# Fitting a nanobody to the strand and helices of O13800

An arginine stands on an exposed strand of the target, UniProt protein O13800, a positive charge just ahead of a markedly acidic helix.

Target sequence: MNQVTQFSGNSANLMLYWILKSYYSRFDRIMWIDTLGTFNPAALPLPCLEKTMLVRSFDAQGLKDAVDELESNLKSSEDQAYALCIDSFSNPIGLLMAQGNISFAHAFMMTLGRKCRILTRKFRLAVYLSTSLVYIKQLHLSKPALGNSWPFCLDHSYILEDQQHNKCLVHCNQSRKDLLGCSQLFLLLKGSFTHEYLTIDFYNGTPVSVSSKLHVSPSLYHSSTLNSPS

Starting nanobody: DVQLVESGGGLVQPGGSLRLSCAASGRTFSSYAVGWFRQAPGKEREFIGAISGSGGSTYYAVSEKGRFTISRDNSKNTLYLQMNSLRPEDTAVYYCAAKEYSRAVFYEDYDYWGQGTLVTVSS

Here is the predicted structure of the unmutated complex.
């Protein structure tokens, strides 16, 4: 529950909708920061929408201002459980970087990420972020945006790979084992990872199931061989 | 002090649209969180949304499923509420409110209030 979790990829926002659709009853209040203008209220049930504050912020300062507003609300309502969803975190940071002062943009990003993590430790707050992927041509793979220091602000990071037939494969990129929140929310994120995968089935762009796709064969049992030096 | 005057209310048929305005006099909007509330007969006052912060971010209670849009024109010291796909349940007195020196809080912590404008949605 009290964690910062990142989902990276083209379908990352659909995971945010799925989390809220599945777990909105665990939260008294929800803030959704929409930095792309793409928030779809039809993706969420009415009881979820009734406790959701939508924030439309299209630059880095607006994103910071929204997090500061959340902090004020948390201080005035310490008994309440909050969810913060940011779709997307990487877009306003990328726009700030495109203005040419990359060192300033990096410091801004890290300060804001540290603040989110501190808030999850001080209050009953879960933070869910979406970020883009960056393709690394030499490695023929995609990695989450925002560089090598950004993961220090995260408790969990998942990479979503779109598949055929409206499926999405979820790779665990980073996970912390601390249990500081609701176990039901952690069950989604802790699914049975034998190969650090979750499989998400999509129907008309909406996640309809999440499963740990760890086949029961004994060869999948050797997940340690995936992490062992050869 | 700031004084707020709402306008644009009236009778509209279901499915129609209406644009409310809130004109401010005194200090400029740019130093306030400014927003819209409504109160239906026999019900508690309900937050609709606000504009706050130096970035001009907009905040919405999403219970109306995105039918409402808030904007402001700082050169005219005017806040707007665009309401689309109106329903009889939207019948209420609509208030403009402002809060000095802070961002919006989700509830009725606003310092300055207009007198309200009546919106009636009826066939």
């Amino acid at each position: 529950m009290n964690q910062v979790t990142q989902f990276s990829g083209n379908s990352a926002n659909l995971m945010l909708y799925w989390i809220l659709k599945s777990y909105y009853s665990r939260f008294d209040r929800i803030m959704w920061i929409d930095t792309l203008g793409t928030f779809n209220p039809a993706a969420l049930p009415l009881p979820c929408l009734e406790k959701t504050m939508l924030v439309r912020s299209f630059d880095a300062q607006g994103l910071k201002d929204a997090v500061d507003e959340l902090e004020s609300n948390l201080k005035s309502s310490e008994d309440q459980a909050y969810a913060l969803c940011i779709d997307s975190f990487s877009n306003p940071i990328g726009l700030l970087m495109a203005q040419g002062n990359i060192s300033f943009a990096h410091a801004f990003m890290m300060t804001l990420g540290r603040k989110c993590r501190i808030l999850t430790r001080k209050f009953r707050l879960a933070v869910y972020l979406s970020t883009s992927l960056v393709y690394i041509k030499q490695l023929h793979l995609s990695k989450p945006a925002l560089g090598n220091s950004w993961p220090f602000c995260l408790d969990h990071s998942y990479i979503l790979e779109d598949q055929q037939h409206n499926k999405c494969l979820v790779h665990c990129n980073q996970s912390r084992k601390d249990l500081l929140g609701c176990s039901q929310l952690f069950l989604l994120l802790k699914g049975s990872f034998t190969h650090e995968y979750l499989t998400i089935d999509f129907y008309n762009g909406t996640p309809v199931s999440v499963s740990s796709k760890l086949h029961v064969s004994p060869s999948l049992y050797h997940s340690s061989t995936l992490n062992s030096p050869s | 002090d700031v004084q707020l005057v709402e306008s644009g209310g009236g009778l509209v048929q279901p499915g129609g649209s209406l644009r409310l305005s809130c004109a401010a006099s005194g200090r400029t909007f740019s130093s306030y969180a400014v927003g819209w509330f409504r109160q239906a007969p026999g019900k508690e006052r309900e937050f609709i949304g606000a504009i706050s912060g130096s970035g001009g971010s907009t905040y919405y209670a999403v219970s109306e499923k995105g039918r409402f849009t808030i904007s402001r024109d700082n050169s005219k010291n005017t806040l707007y509420l665009q309401m689309n796909s109106l329903r009889p349940e939207d019948t209420a007195v609509y208030y403009c409110a402002a809060k000095e020196y802070s961002r919006a809080v989700f509830y009725e912590d606003y310092d300055y209030w207009g007198q309200g404008t009546l919106v009636t949605v009826s066939s």

All structures and binding outcomes here are computed, not measured. Numbering runs sequentially along each chain rather than by an antibody scheme.

That arginine is target Arg56. The binder's Thr58 and Tyr60 pair their backbones with target Arg56 and Leu54, while its CDR3 loop meets target Arg29, Met53, Glu69 and Asn73. Each binder mutant is built from and compared with the reference, the best design so far.

## CDR2 and CDR3 beside the acidic helix

What does Tyr101Ser + Asp109Glu do, when neither original residue keeps in contact with the target?

The mutant is predicted to bind worse. Neither replacement engages the target. Binder Arg103 gains hydrogen bonds, but those to target Thr52 and Arg29 disappear, suggesting an indirect effect through loop shape.

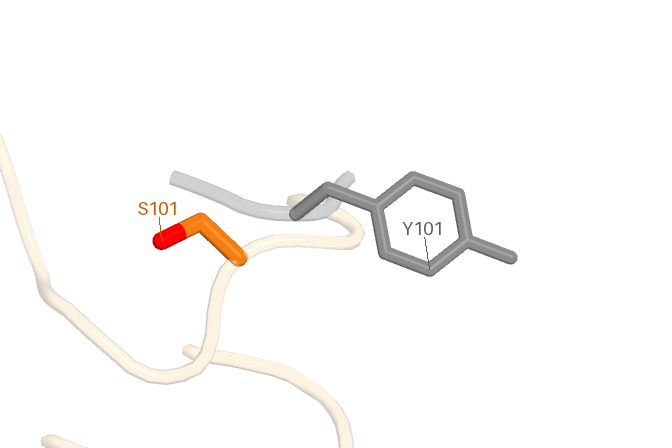
Tyr101Ser is shown with the old side chain gray and the new one orange; target residues, blue in other close-ups, are too distant to appear. Each close-up shows one of several predicted models, with close polar atoms joined by dashes; the text counts only contacts that most of the models share.

Binder Gly56 is unengaged, Ser57 hydrogen-bonds to the target's own Ser57, and Tyr59 rests against target Met53, Val55 and Glu69. How does Gly56Asn + Ser57Thr + Tyr59Phe fare?

It is predicted to bind worse. Phe59 keeps the ring's partners, but Asn56 and Thr57 only graze the target. The lost serine hydrogen bond is a plausible cost, though no substitution is isolated.

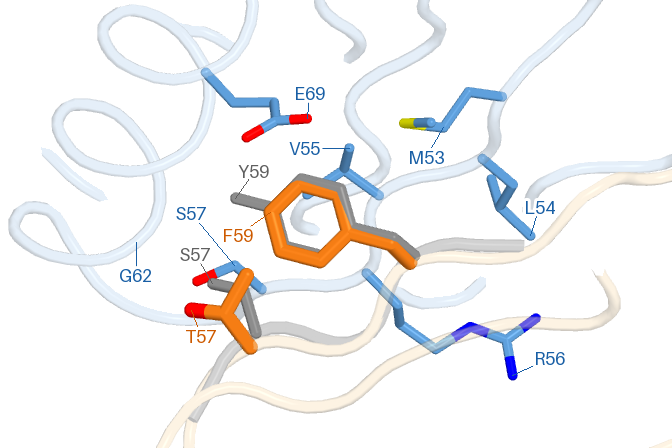
Tyr59Phe and Ser57Thr appear with target Met53, Val55, Ser57 and Glu69.

Binder Arg103 only brushes target Glu69. What follows from Arg103Gly?

Predicted binding is worse. Glycine brushes the same residue, so direct contacts explain little. The arginine may offer longer-range attraction to the acidic helix, or glycine may loosen the loop.

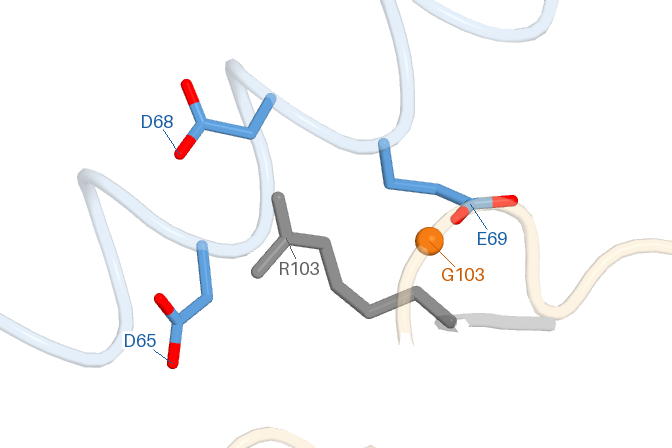
Arg103Gly is shown near target Asp65, Asp68 and Glu69.

Binder Ser52 and Ser102 have no lasting partners, Thr58 pairs with the backbone of target Arg56, and Arg103 skims target Glu69. What about Ser52Arg + Thr58Glu + Ser102Phe + Arg103Thr?

This mutant is predicted to bind better and becomes the reference. Arg52 forms salt bridges with target Asp65 and Glu69, and Glu58 adds one with target Arg56 while keeping the backbone pairing. Phe102 and Thr103 merely skim target Glu69. Complementary charges are the likeliest reason, although the substitutions cannot be credited separately.

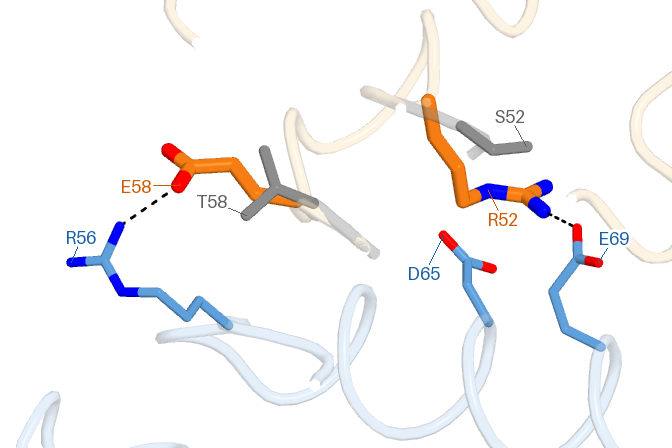
Thr58Glu and Ser52Arg appear with target Arg56, Asp65 and Glu69.

With binder Thr103 only just reaching target Glu69, what does the reversal Thr103Arg do?

Better binding is predicted, and Arg103 joins the reference. Its contact with target Glu69 remains faint, and binder Arg52 loses its bridge to target Asp65, so the contacts do not explain the gain. Attraction to the acidic helix would fit arginine's advantage over both glycine and threonine.

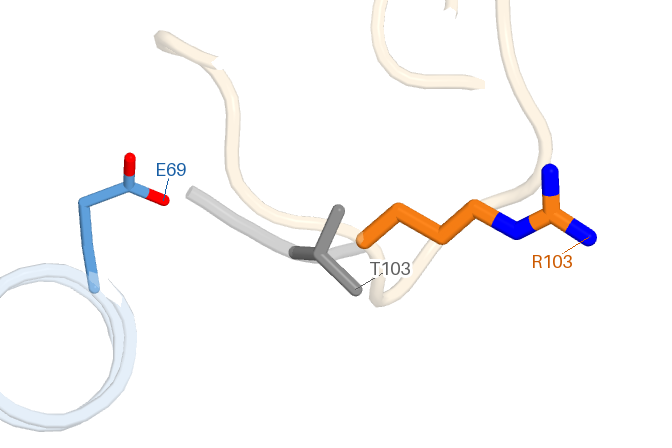
Thr103Arg is shown beside target Glu69.

## Along the target strand and across CDR3

Binder Gly56 has no regular partner, and Ala104 lightly touches target Glu69, Ser72 and Asn73. How does Gly56Asn + Ala104Leu compare?

The pair is predicted to bind worse. Asn56 hydrogen-bonds to target Asp65 and the backbone of target Phe58, and Leu104 leans on target Glu69 and Ser72. The hydrogen bond between the two Ser57 residues is lost, however, and the new contacts may not repay the rearrangement.

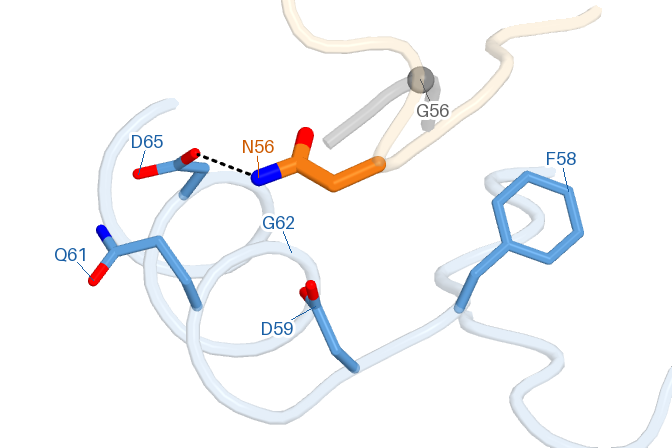
Gly56Asn appears with target Phe58, Asp59, Gly62 and Asp65.

Framework Lys65 grazes target Pro41, Leu46 and Leu49, and binder Ala104 still skirts the acidic helix. What comes of Lys65Tyr + Ala104Leu?

Predicted binding is about the same, so the reference stays. Tyr65 lies against target Phe39, Pro41, Leu54 and Arg56, hydrogen-bonding to the last. Leu104 again meets target Glu69 and Ser72, while binder Tyr59 loses its contact with that glutamate. Gains and losses may cancel.

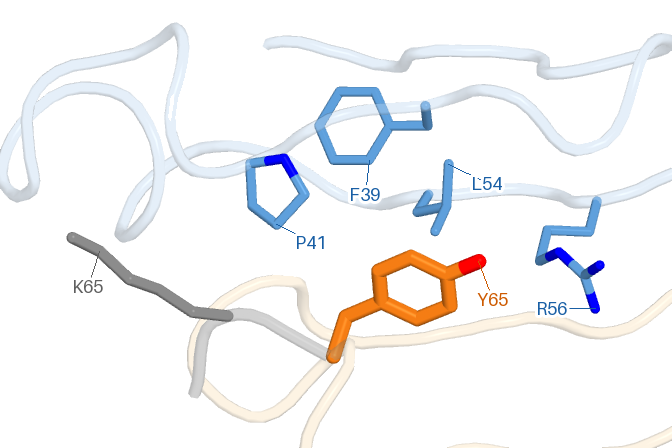
Lys65Tyr is shown with target Phe39, Pro41, Leu54 and Arg56, the old binder overlaid on the new pose.

Binder Phe102 has no persistent contact in this reference. What is the effect of Phe102Thr?

The mutant is predicted to bind about equally well, and Phe102 is retained. Threonine finds no partner either, which probably explains the indifference.

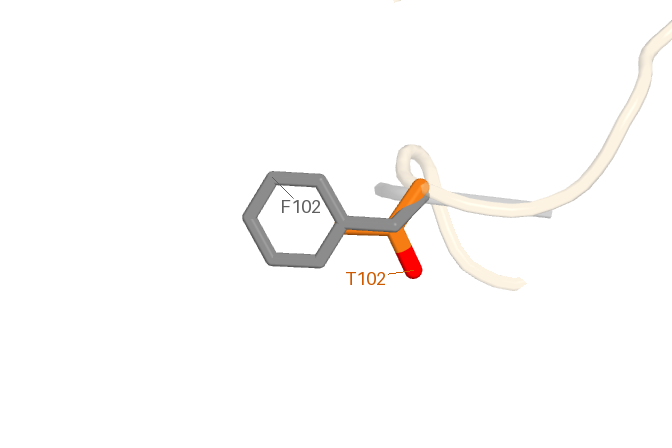
Phe102Thr is shown with no target residue near enough to draw.

What happens with Ser57Thr + Phe102Ser, which replaces the binder's partner for target Ser57 and that same unengaged ring?

Binding is predicted to be worse. Thr57 makes only glancing contacts, without the hydrogen bond, and Ser102 just reaches target Ser72. Because position 102 tolerated threonine, suspicion falls on Thr57, whose extra methyl group may misalign its hydroxyl.

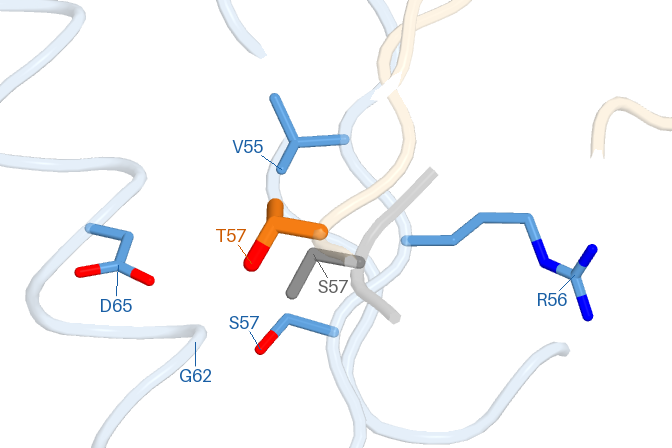
Ser57Thr appears with target Val55, Arg56, Ser57, Gly62 and Asp65.

Binder Arg103 brushes target Glu69, Phe106 covers target Met53 and bonds through its backbone to target Glu69, and Glu108 is free. How does Arg103Thr + Phe106Ser + Glu108Ser do?

It is predicted to bind slightly worse. Ser106 keeps the backbone bond but loses target Met53, while Thr103 and Ser108 are unengaged. Losing either the ring or the positive charge could account for the small decline.

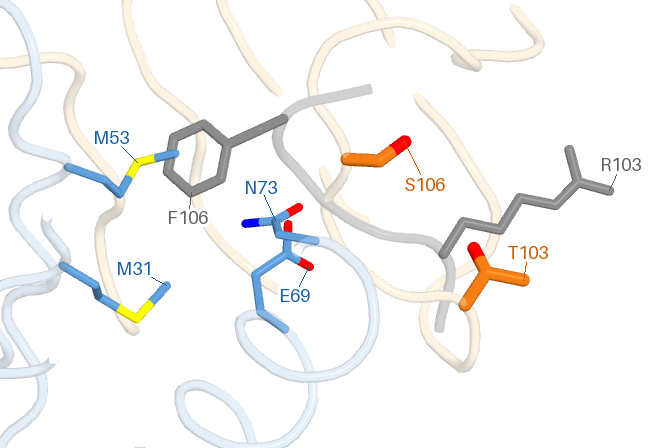
Phe106Ser and Arg103Thr appear with target Met31, Met53, Glu69 and Asn73.

Binder Val105 rests on target Glu69 and bonds to it through the backbone, Ala104 skirts the same helix, and Gly56 lacks a partner. What does Gly56Asn + Ala104Leu + Val105Met do?

The mutant is predicted to bind better, and all three substitutions enter the reference. Met105 settles against target Arg29 and Met53, Leu104 takes up a backbone bond to target Glu69, and binder Phe106 releases target Met53 and Glu69. Asn56 bonds to target Asp59 and the backbone of target Phe58, while the bond between the serines goes.

Gly56Asn + Ala104Leu alone fared worse against the same reference, so Val105Met makes the difference in this combination. Its long, flexible side chain may let CDR3 seat differently.

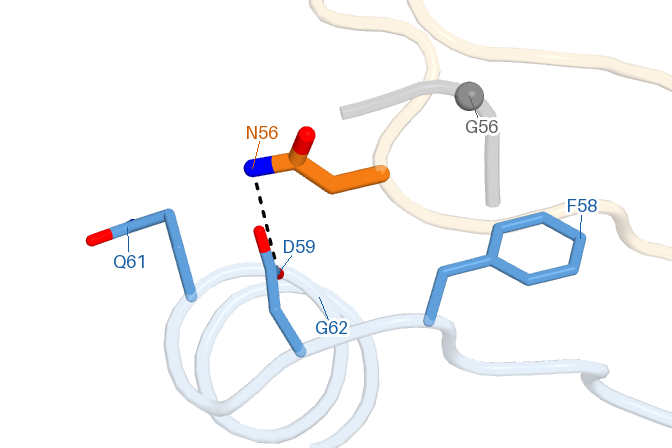
Gly56Asn is shown with target Phe58, Asp59, Gln61 and Gly62.

## The helix face and its neighbors

Binder Phe102 now lies across target Asp68, Glu69 and Ser72. What does Phe102Thr do here?

This time it is predicted to bind far worse. Threonine scarcely reaches target Glu69, and the hydrogen bond to target Asp59 and the salt bridge to target Arg56 also vanish. The ring, dispensable while unengaged, now appears to brace the loop against the helix.

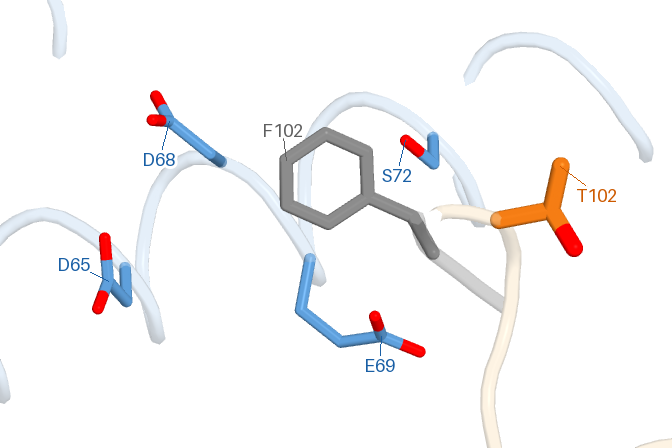
Phe102Thr appears with target Asp65, Asp68, Glu69 and Ser72.

Binder Ser54 makes only light contact with target Asp65. How does Ser54Arg fare?

Predicted binding hardly changes, and the serine stays. Arg54 forms a salt bridge with target Asp65 and leans on target Gln61, but binder Glu58 loses its bridge to target Arg56. One charge pair may simply be traded for another.

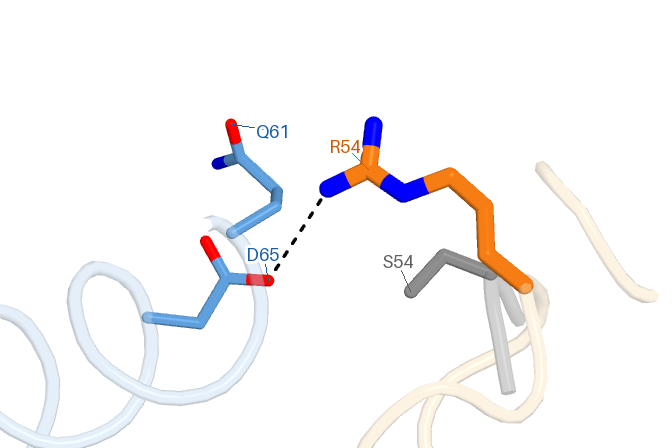
Ser54Arg is shown with target Gln61 and Asp65.

Binder Ser57 now only skims the target strand, Lys65 rests on target Leu49, and Phe106 grazes target Asn73. What results from Ser57Thr + Lys65Tyr + Phe106Tyr?

The prediction is that it probably binds worse. Tyr65 meets target Leu54 and Arg56, Tyr106 hydrogen-bonds to target Arg29, and Thr57 stays loosely engaged. Meanwhile, binder Asn56 loses its hydrogen bonds and Arg52 its salt bridge. Branching at position 57 might disturb CDR2, but that substitution is not isolated.

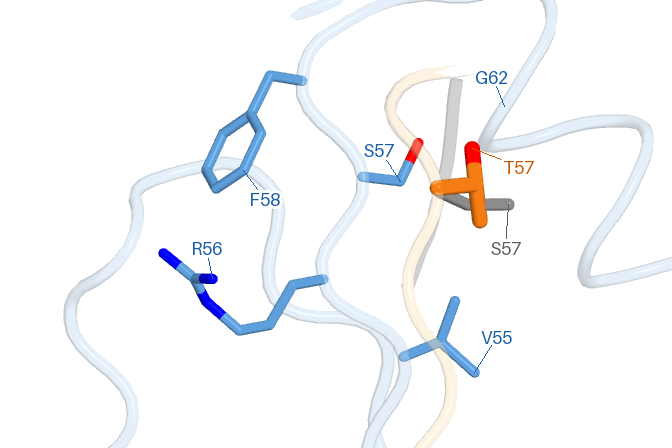
Ser57Thr appears with target Val55, Arg56, Ser57, Phe58 and Gly62.

Binder Tyr59 sits against target Met53, Val55, Ala66 and Glu69. What does removing its hydroxyl with Tyr59Phe do?

The mutant is predicted to bind worse. The ring keeps the same neighbors, yet binder Arg52 loses its bridge to target Glu69 and Asn56 lets go of target Asp59. The hydroxyl may help organize this polar region indirectly.

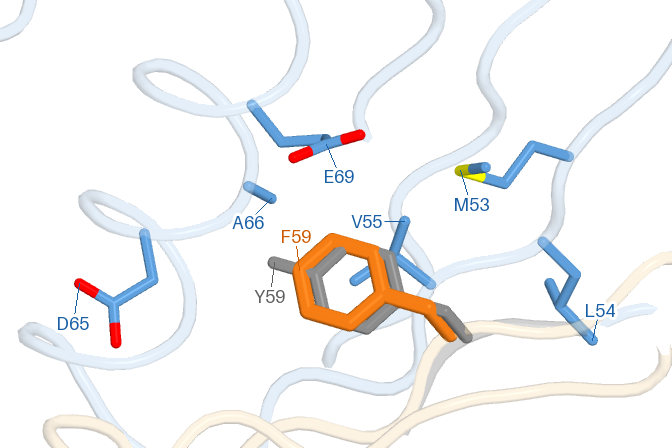
Tyr59Phe is shown with target Met53, Val55, Ala66 and Glu69.

## The whole interface

The best design carries Ser52Arg + Gly56Asn + Thr58Glu + Ser102Phe + Ala104Leu + Val105Met. It is predicted to bind far better than the starting nanobody, with a confidently modelled interface.

Final sequence: DVQLVESGGGLVQPGGSLRLSCAASGRTFSSYAVGWFRQAPGKEREFIGAIRGSGNSEYYAVSEKGRFTISRDNSKNTLYLQMNSLRPEDTAVYYCAAKEYFRLMFYEDYDYWGQGTLVTVSS

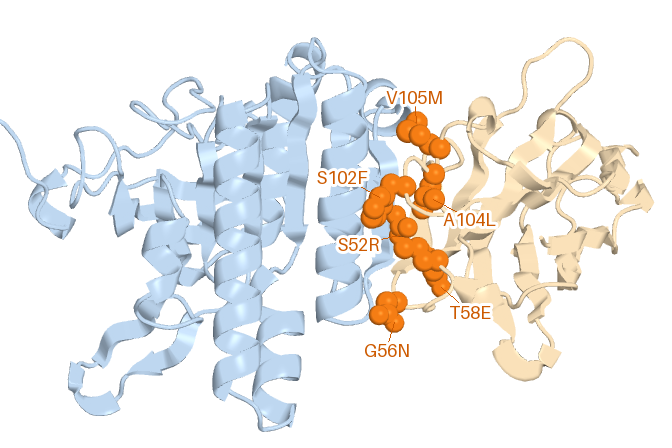
The final complex shows the target in pale blue and the binder in pale orange, with side chains that differ from the start as orange spheres.

The predictions favor a binder whose positions 56, 58 and 60 pair backbones with target Phe58, Arg56 and Leu54. Around that pairing, the favored combination sets Asn56 against target Asp59, acidic Glu58 against target Arg56, and basic Arg52 against target Asp65 and Glu69. Position 59 prefers tyrosine, hydroxyl included, over target Met53 and Val55.

In CDR3, they favor an aromatic ring at 102 once it lies on the acidic helix, and arginine at 103. Methionine at 105, reaching target Arg29 and Met53, is favored together with Leu104 and Asn56.

They argue against shrinking an engaged Phe102, replacing Arg103 with glycine or threonine, and adding the Asn56 and Leu104 pair without Met105. Threonine at binder position 57 is also suspect, though never tested alone. Extra contacts from Arg54 or Tyr65 come with no predicted gain in these mutants, so each new contact should be weighed against what is lost elsewhere.